# Reshaping a minibinder against a glucosamidase-like domain

The surface we looked at was mostly loops, with a tryptophan, a histidine and several acidic side chains, bordered by helices. It belonged to a mannosyl-glycoprotein endo-beta-N-acetylglucosamidase-like domain-containing protein from a Verrucomicrobiales bacterium.

Target: MHEPDFVYTNSQSFMDAVGHCVDFINFTTPRDKRVPRSIIIAMAGIESGWGTSRFTKEGNNLFGIRTWDPDTPQMKPLDLPNAEFGVKTYPTKCASVQDAINILNTHPAYEKFRIERKRQSELDAWDYNLLAYHISPWSTNEKYSKMIVNTIKSKELP

Starting binder, 89 residues: MSLDSLSKEEFEENLEKTRKYFKSEEAYEEFKRKARAAMEANAEARGGSSTYSLRAIMRFLKENEAKLKKAVKKDALKQVFDWLRPPPR

Backbone model:
Amino acid sequence: MHEPDFVYTNSQSFMDAVGHCVDFINFTTPRDKRVPRSIIIAMAGIESGWGTSRFTKEGNNLFGIRTWDPDTPQMKPLDLPNAEFGVKTYPTKCASVQDAINILNTHPAYEKFRIERKRQSELDAWDYNLLAYHISPWSTNEKYSKMIVNTIKSKELP
Amino acid sequence: MSLDSLSKEEFEENLEKTRKYFKSEEAYEEFKRKARAAMEANAEARGGSSTYSLRAIMRFLKENEAKLKKAVKKDALKQVFDWLRPPPR
Repeated sequence: MHEPDFVYTNSQSFMDAVGHCVDFINFTTPRDKRVPRSIIIAMAGIESGWGTSRFTKEGNNLFGIRTWDPDTPQMKPLDLPNAEFGVKTYPTKCASVQDAINILNTHPAYEKFRIERKRQSELDAWDYNLLAYHISPWSTNEKYSKMIVNTIKSKELP
Repeated sequence: MSLDSLSKEEFEENLEKTRKYFKSEEAYEEFKRKARAAMEANAEARGGSSTYSLRAIMRFLKENEAKLKKAVKKDALKQVFDWLRPPPR
């Protein structure tokens, strides 16, 4: 399996491209480490403005992932000129999908997400409300988890 | 909490979470003393700030990586870094 090209012209093809990245990554990801496809697609859409943000077009960053390390490839956040962080840049958009999955799987801020994912592993279908609730640390927007769930519903993601 | 800083209370809570990853209590206490000293020096340089700079935390971790790797349990370095550095989102 090869890393898919990331090509899109509208929100539907954008979601397809993100989903193909997730499918590619999952090919080598243990089942218990997989983040639900629909959650990744929704987060990417919300964070990137459906692929229209500068960070996405210029830096391949679908999720707004930051770094405080000046040695990491990064762009300056123009809307926060005094910020001491940068926005990470990646060689491909799928690489930013991998980084988002890595953060959810390893950072202490998302430990409750990992516990909830494991609890749900025996269910017939995902309860996105509970999973998205534990992704809340991703954004200072208090409505972020509801935005994920509403995007999954409105875009008819499984 | 600011995008670029942590309160002293938040830093202390995160630091305490790292205790279990150290080979010994003595190793943890030595690291804790160093971390506190570095962060207080940074806060003083910023006019006696009530917060610690996230960039300074990152710098401290990078500067102490080799010593820390020797002080923590096998394969535990990433866990210590993750507790002390901010989530990048």

Every structure and outcome here was computed, and nothing was measured. Each step made substitutions in the best binder so far, the parent sequence.

## S to K at position 53, L to P at position 54

Binder S53, in a loop, hydrogen-bonded to target E84, and L54, in helix 3, lay against target W68. According to the prediction, the variant bound worse than the parent sequence. It had no reliable placement, so contacts could not explain why.

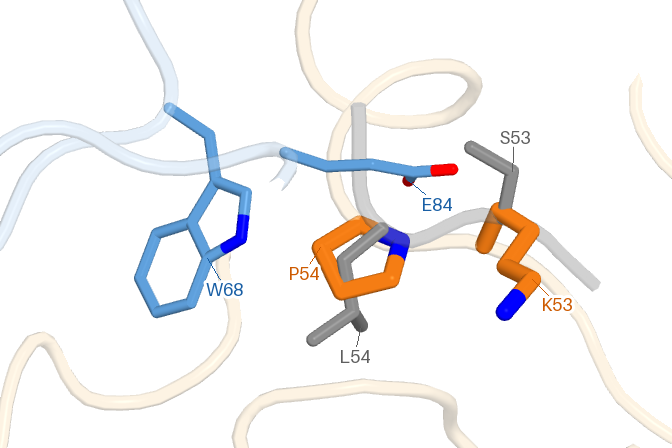
Substitutions at 53 and 54 near W68 and E84, with old side chains gray, new ones orange and target residues blue. Here and below, any dashes link polar atoms that lie close in one sampled model; the text counts only contacts that most of the models share.

## K to E at position 78, R to L at position 85

In binder helix 4, K78 hydrogen-bonded to target T106, while loop residue R85 grazed target H107. All told, the variant was predicted to bind far more strongly, and became the parent sequence. E78 made no lasting contact, and L85 still only grazed H107. Elsewhere, binder L3, M58 and R89 gained contacts with target R66, W68 and W138 respectively, although binder D4 lost its hydrogen bond to W68. Perhaps shedding positive charge helped the binder settle near R66.

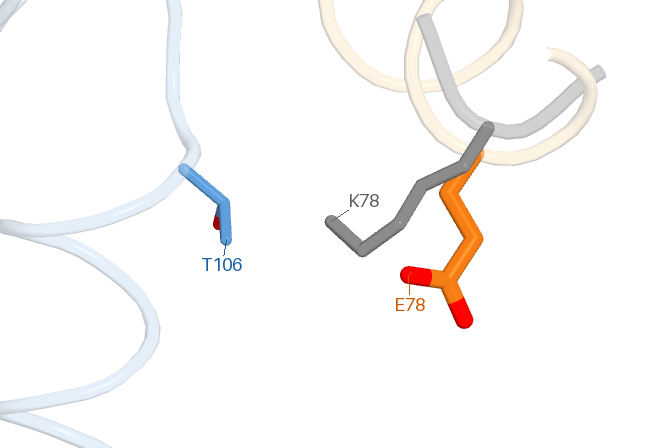
K to E at position 78, beside target T106.

## R to I at position 55, P to Q at position 88

R55, in binder helix 3, rested against target E84. P88, in the tail, touched target I65, R66 and I103, its backbone hydrogen-bonding with that of R66. These substitutions were expected to lower affinity sharply. No dependable complex emerged, possibly because proline's ring had held the tail in shape.

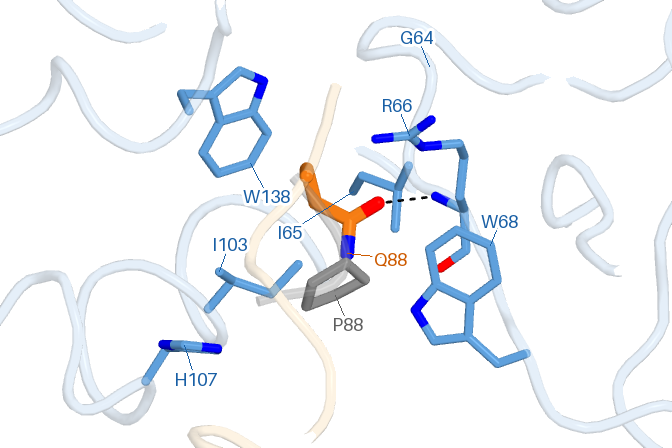
P to Q at position 88, near target I65, R66 and I103.

## L to F at position 54, P to F at position 88

Binder L54 touched target W68, and P88 nestled against target I65 and I103. The predicted outcome was a large loss, with no settled binding mode. Both replacements were hydrophobic, but may have been too bulky.

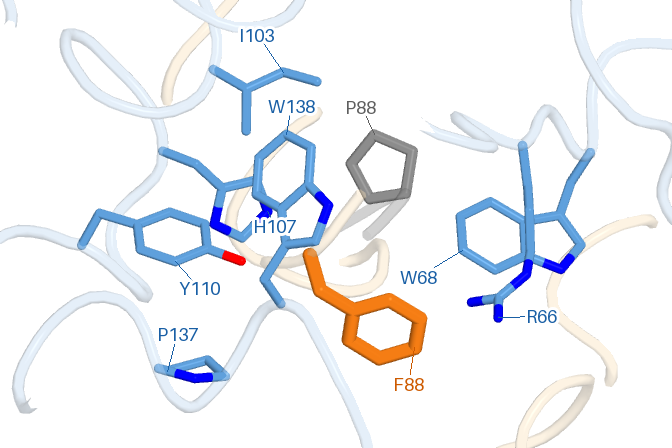
P to F at position 88, overlaid on the earlier pose near target R66, I103 and W138.

## Q to Y at position 79, D to N at position 82, P to G at position 88

In binder helix 4, Q79 brushed target T106, while D82 met target H107 and P108. P88 held target R66 through its backbone. The modelled variant associated far less readily and could not be placed with confidence. Glycine may have loosened the tail, though it was not tested alone.

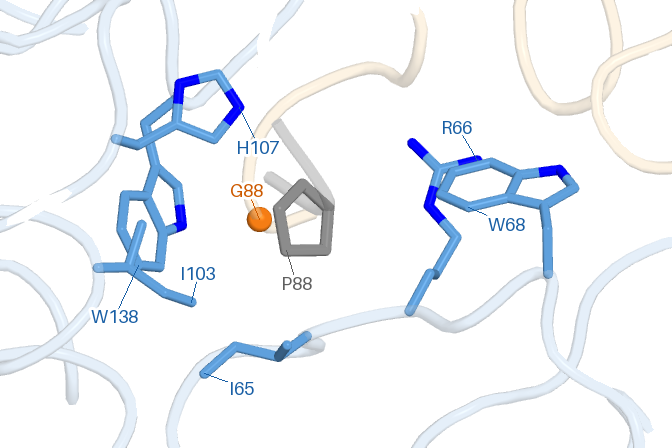
P to G at position 88, near target I65, R66 and I103.

## L to F at position 3, Q to Y at position 79

Binder L3, in the opening loop, touched target R66 and F85 and made a backbone hydrogen bond to W68. Q79 skimmed target T106. Against the parent sequence, the variant lost on predicted affinity. F3 kept leucine's contacts, and Y79 found no steady partner. Binder L85 gained W68, but P88 and R89 stopped pressing against R66, suggesting a slightly displaced tail.

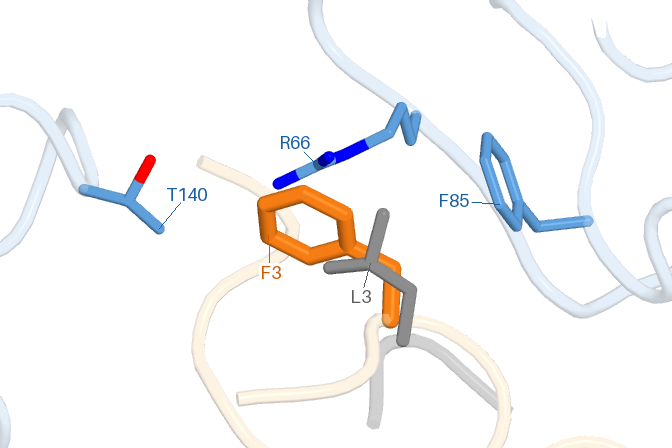
L to F at position 3, beside target R66 and F85.

## R to N at position 55, M to I at position 58, P to W at position 88

Binder R55 touched target E84, its helix neighbour M58 covered target W68 and D69, and P88 adjoined target I103. According to the prediction, the variant bound much worse. Its position was uncertain, and tryptophan may have overfilled the proline's space.

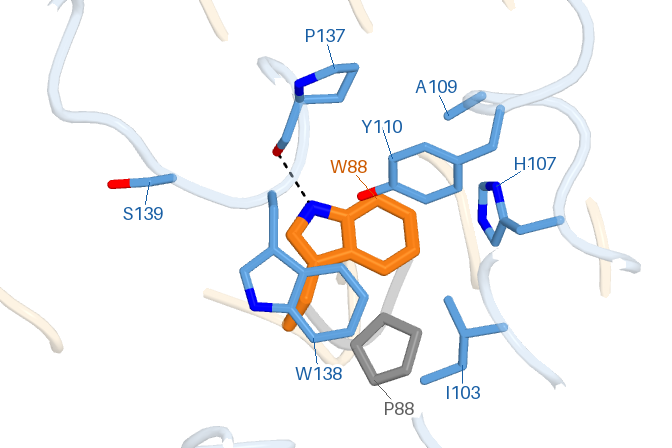
P to W at position 88, near target I103, H107 and W138.

## R to K at position 55, R to S at position 89

Binder R55 leaned on target E84. The terminal R89 formed a salt bridge with target E47, hydrogen-bonded to the backbones of F63 and W138, and lay along G64 to R66. All told, predicted binding was far weaker, and no clear arrangement appeared. Serine probably lacked the reach and charge to replace arginine.

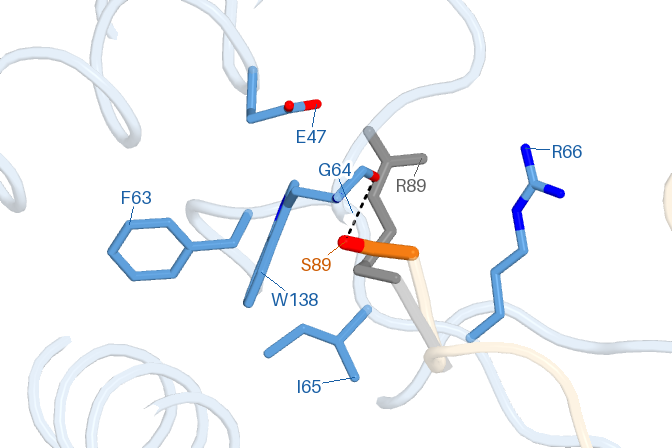
R to S at position 89, near target E47, F63 and W138.

## D to N at position 82, P to H at position 86

Binder D82 made a backbone hydrogen bond to target H107, and P86, in the tail, rested on target W68. The pair was expected to cut affinity severely. Docking was unresolved, perhaps reflecting the loss of a rigid ring against tryptophan.

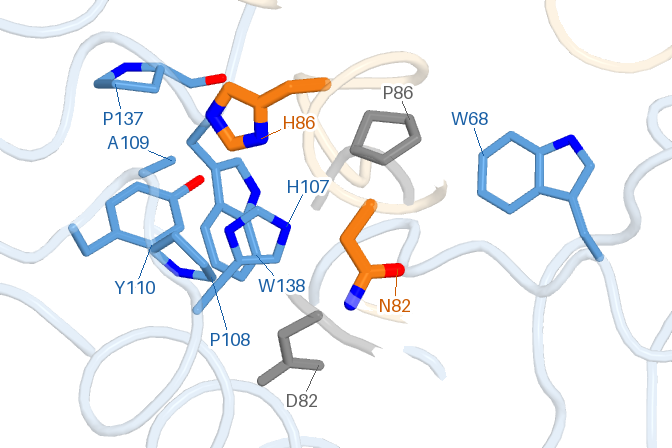
Substitutions at 82 and 86, near target W68, H107 and P108.

## M to F at position 58, W to T at position 83, P to K at position 87

Binder M58 contacted target W68 and D69, W83 in helix 4 met target P108, and tail residue P87 touched target H107 and A109. The computed outcome was a heavy loss. With three sites altered and no trustworthy complex, the cause remained open.

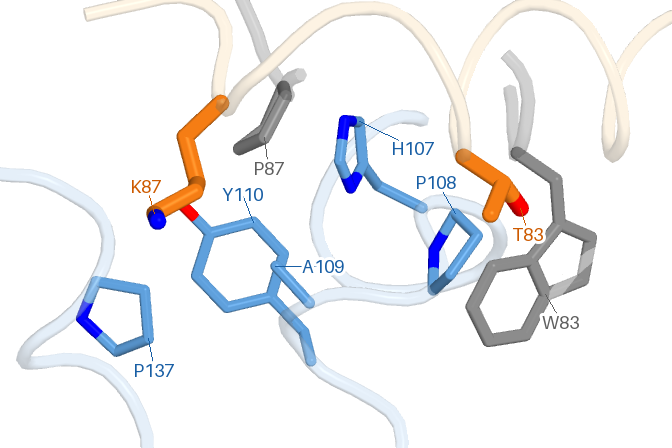
Substitutions at 83 and 87, near target H107, P108 and A109.

## L to Q at position 3, R to H at position 89

Binder L3 lay against target R66 and F85, while R89 reached target E47. The modelled variant associated much less readily. Q3 only brushed R66 and W68, and H89 kept hold of W138 alone. Histidine, shorter and mostly neutral, seemed unable to bridge to E47, while polar glutamine likely suited F85 poorly.

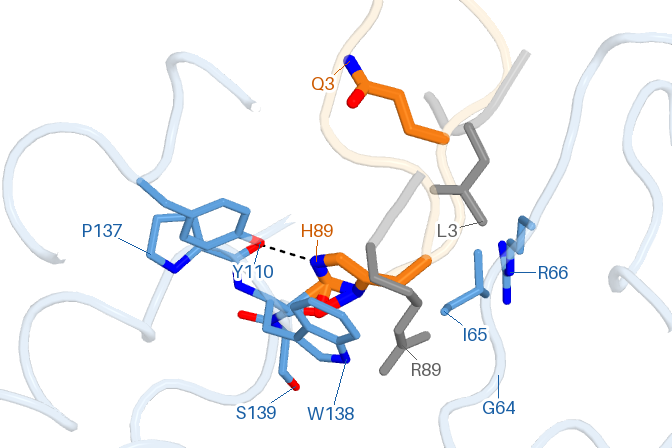
Substitutions at 3 and 89, with target I65, R66 and W138.

## M to E at position 58, R to K at position 89

Binder M58 sat against target W68 and D69, and R89 paired with target E47. The variant lost badly on predicted affinity and lacked a convincing placement. Lysine kept the charge but not arginine's flat, hydrogen-bonding head, and glutamate may have repelled D69. Either could have been responsible.

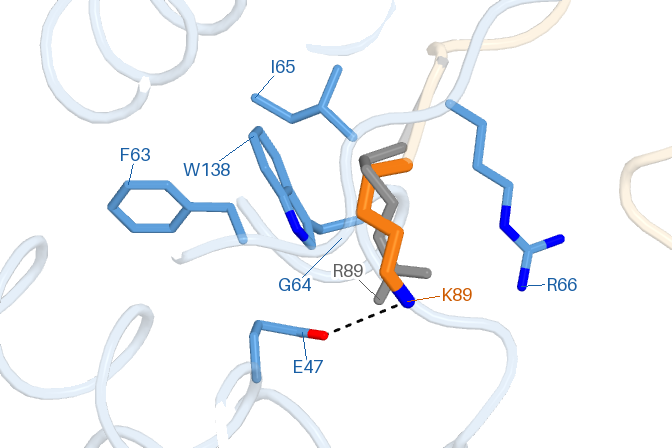
R to K at position 89, near target E47, F63 and W138.

## S to K at position 53, D to N at position 82

Binder S53 by now only grazed target E84, while D82 touched target H107 and P108. According to the prediction, the variant bound better, and it became the parent sequence. K53 lay against E84, plausibly helped by their opposite charges, and N82 preserved aspartate's contacts. Both substitutions had appeared in losing variants, so their company evidently mattered.

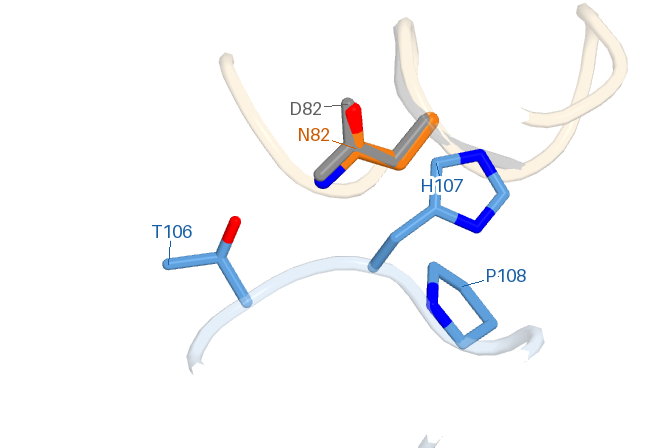
D to N at position 82, beside target T106, H107 and P108.

## R to K at position 55, M to K at position 58, K to W at position 62

Along binder helix 3, R55 hydrogen-bonded to the backbone of target E84, M58 covered target W68, and K62 formed salt bridges with target D69 and D71. All told, the variant was predicted to bind far more weakly, with no firm orientation. Removing K62's charge and putting one against W68 may both have hurt.

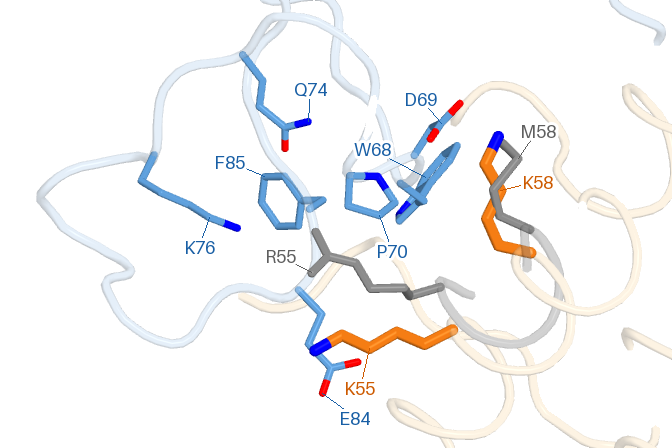
Lysines at 55 and 58, overlaid on the earlier pose near target W68, D69 and E84.

## R to E at position 55, P to Q at position 88

Binder R55 lay near target K76 and E84, and P88 touched target I65, R66, W68 and I103. These substitutions were expected to lower affinity greatly. The model offered no secure fit. Glutamate might have repelled E84, but losing P88 was the recurring suspect.

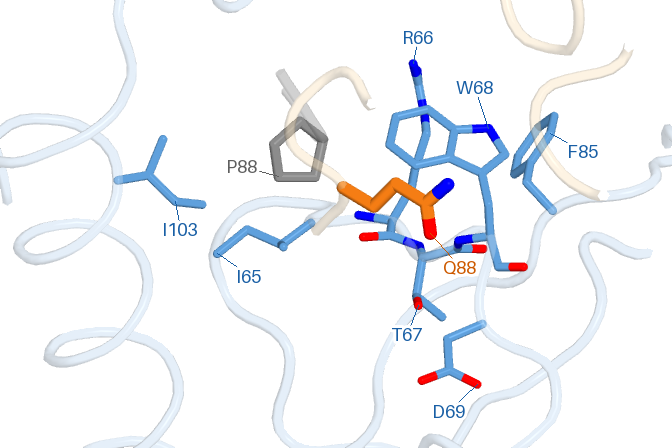
P to Q at position 88, overlaid on the earlier pose near target I65, R66 and W68.

## K to N at position 53, M to V at position 58, W to L at position 83

Binder K53 touched target E84, M58 touched W68 and D69, and W83 touched P108. The predicted outcome was essentially no change, and the parent sequence stayed. N53 hydrogen-bonded to E84, while V58 and L83 kept their predecessors' partners, suggesting that smaller hydrophobic groups sufficed. Binder R46 gained a salt bridge with E84, and Q79 lost a hydrogen bond to target T106.

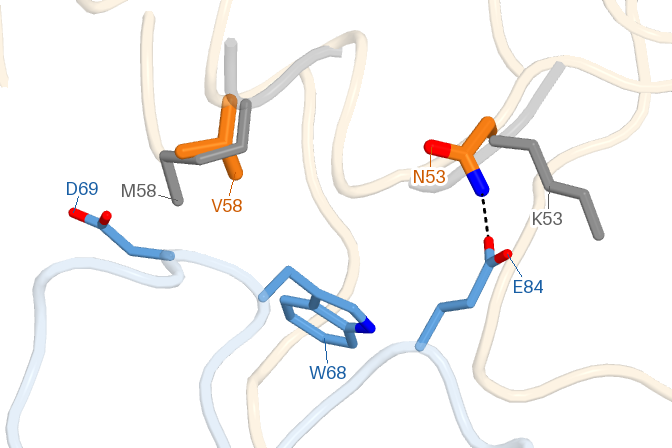
Substitutions at 53 and 58, with target W68, D69 and E84.

## M to L at position 39, L to P at position 54, R to I at position 55

M39, in binder helix 2, had no lasting target contact. L54 touched target W68, and R55 bonded to target E84 but sat near positively charged K76. The modelled variant associated more readily and became the parent sequence. L39 stayed off the interface, P54 kept W68, and I55 touched both W68 and E84. More hydrophobic cover and less repulsion from K76 may have outweighed lost hydrogen bonds, though no substitution was isolated.

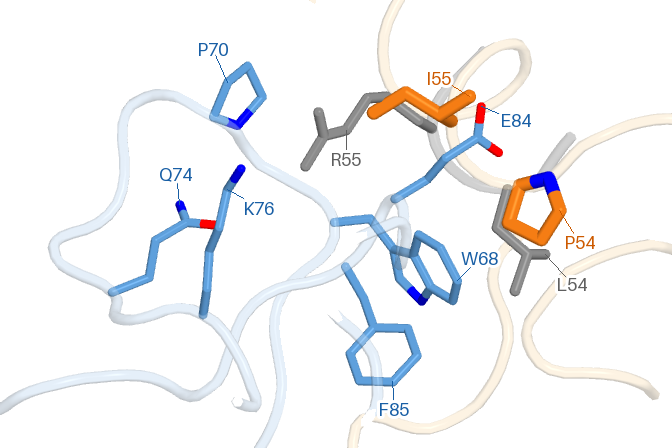
Substitutions at 54 and 55, near target W68, K76 and E84.

## P to A at position 86, P to D at position 87

Binder P86 rested on target W68, and P87 on target H107. Against the parent sequence, the variant lost heavily on predicted affinity. A86 made no steady contact. D87 gained a salt bridge with target R66, but the tail shifted, and P88 lost target I103 and its backbone pairing with R66. The prolines had probably kept the tail aligned.

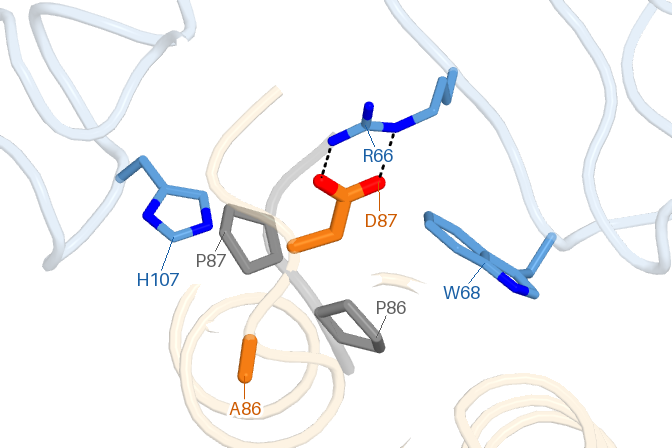
Substitutions at 86 and 87, with target R66, W68 and H107.

## What this target wanted

The best design came from the step that changed positions 39, 54 and 55, and also carried K53, E78, N82 and L85. It was predicted to bind far better than the start.

Final binder: MSLDSLSKEEFEENLEKTRKYFKSEEAYEEFKRKARAALEANAEARGGSSTYKPIAIMRFLKENEAKLKKAVKKDALEQVFNWLLPPPR

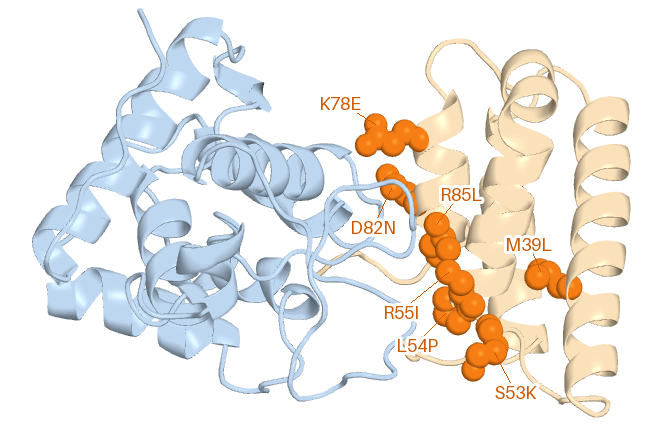
The final complex, with target pale blue, binder pale orange and substituted side chains as orange spheres.

The predictions favored an intact binder tail: rigid prolines at 86 to 88, against target W68, H107 and I103, then R89 reaching target E47 and nearby backbone. Every variant that altered these positions fared far worse, although each carried more than one substitution.

They also favored hydrophobic side chains at binder positions 3, 54, 55 and 58 around target W68, with K62 facing target D69 and D71. Lysine or asparagine at 53 suited target E84, N82 sat well against target H107, and tryptophan or leucine at 83 served for target P108. E78 and L85 helped as a pair while making little contact.

The predictions argued against charge or aromatic bulk at 58, replacing R89 even with lysine, and trading the tail's shape for a new salt bridge.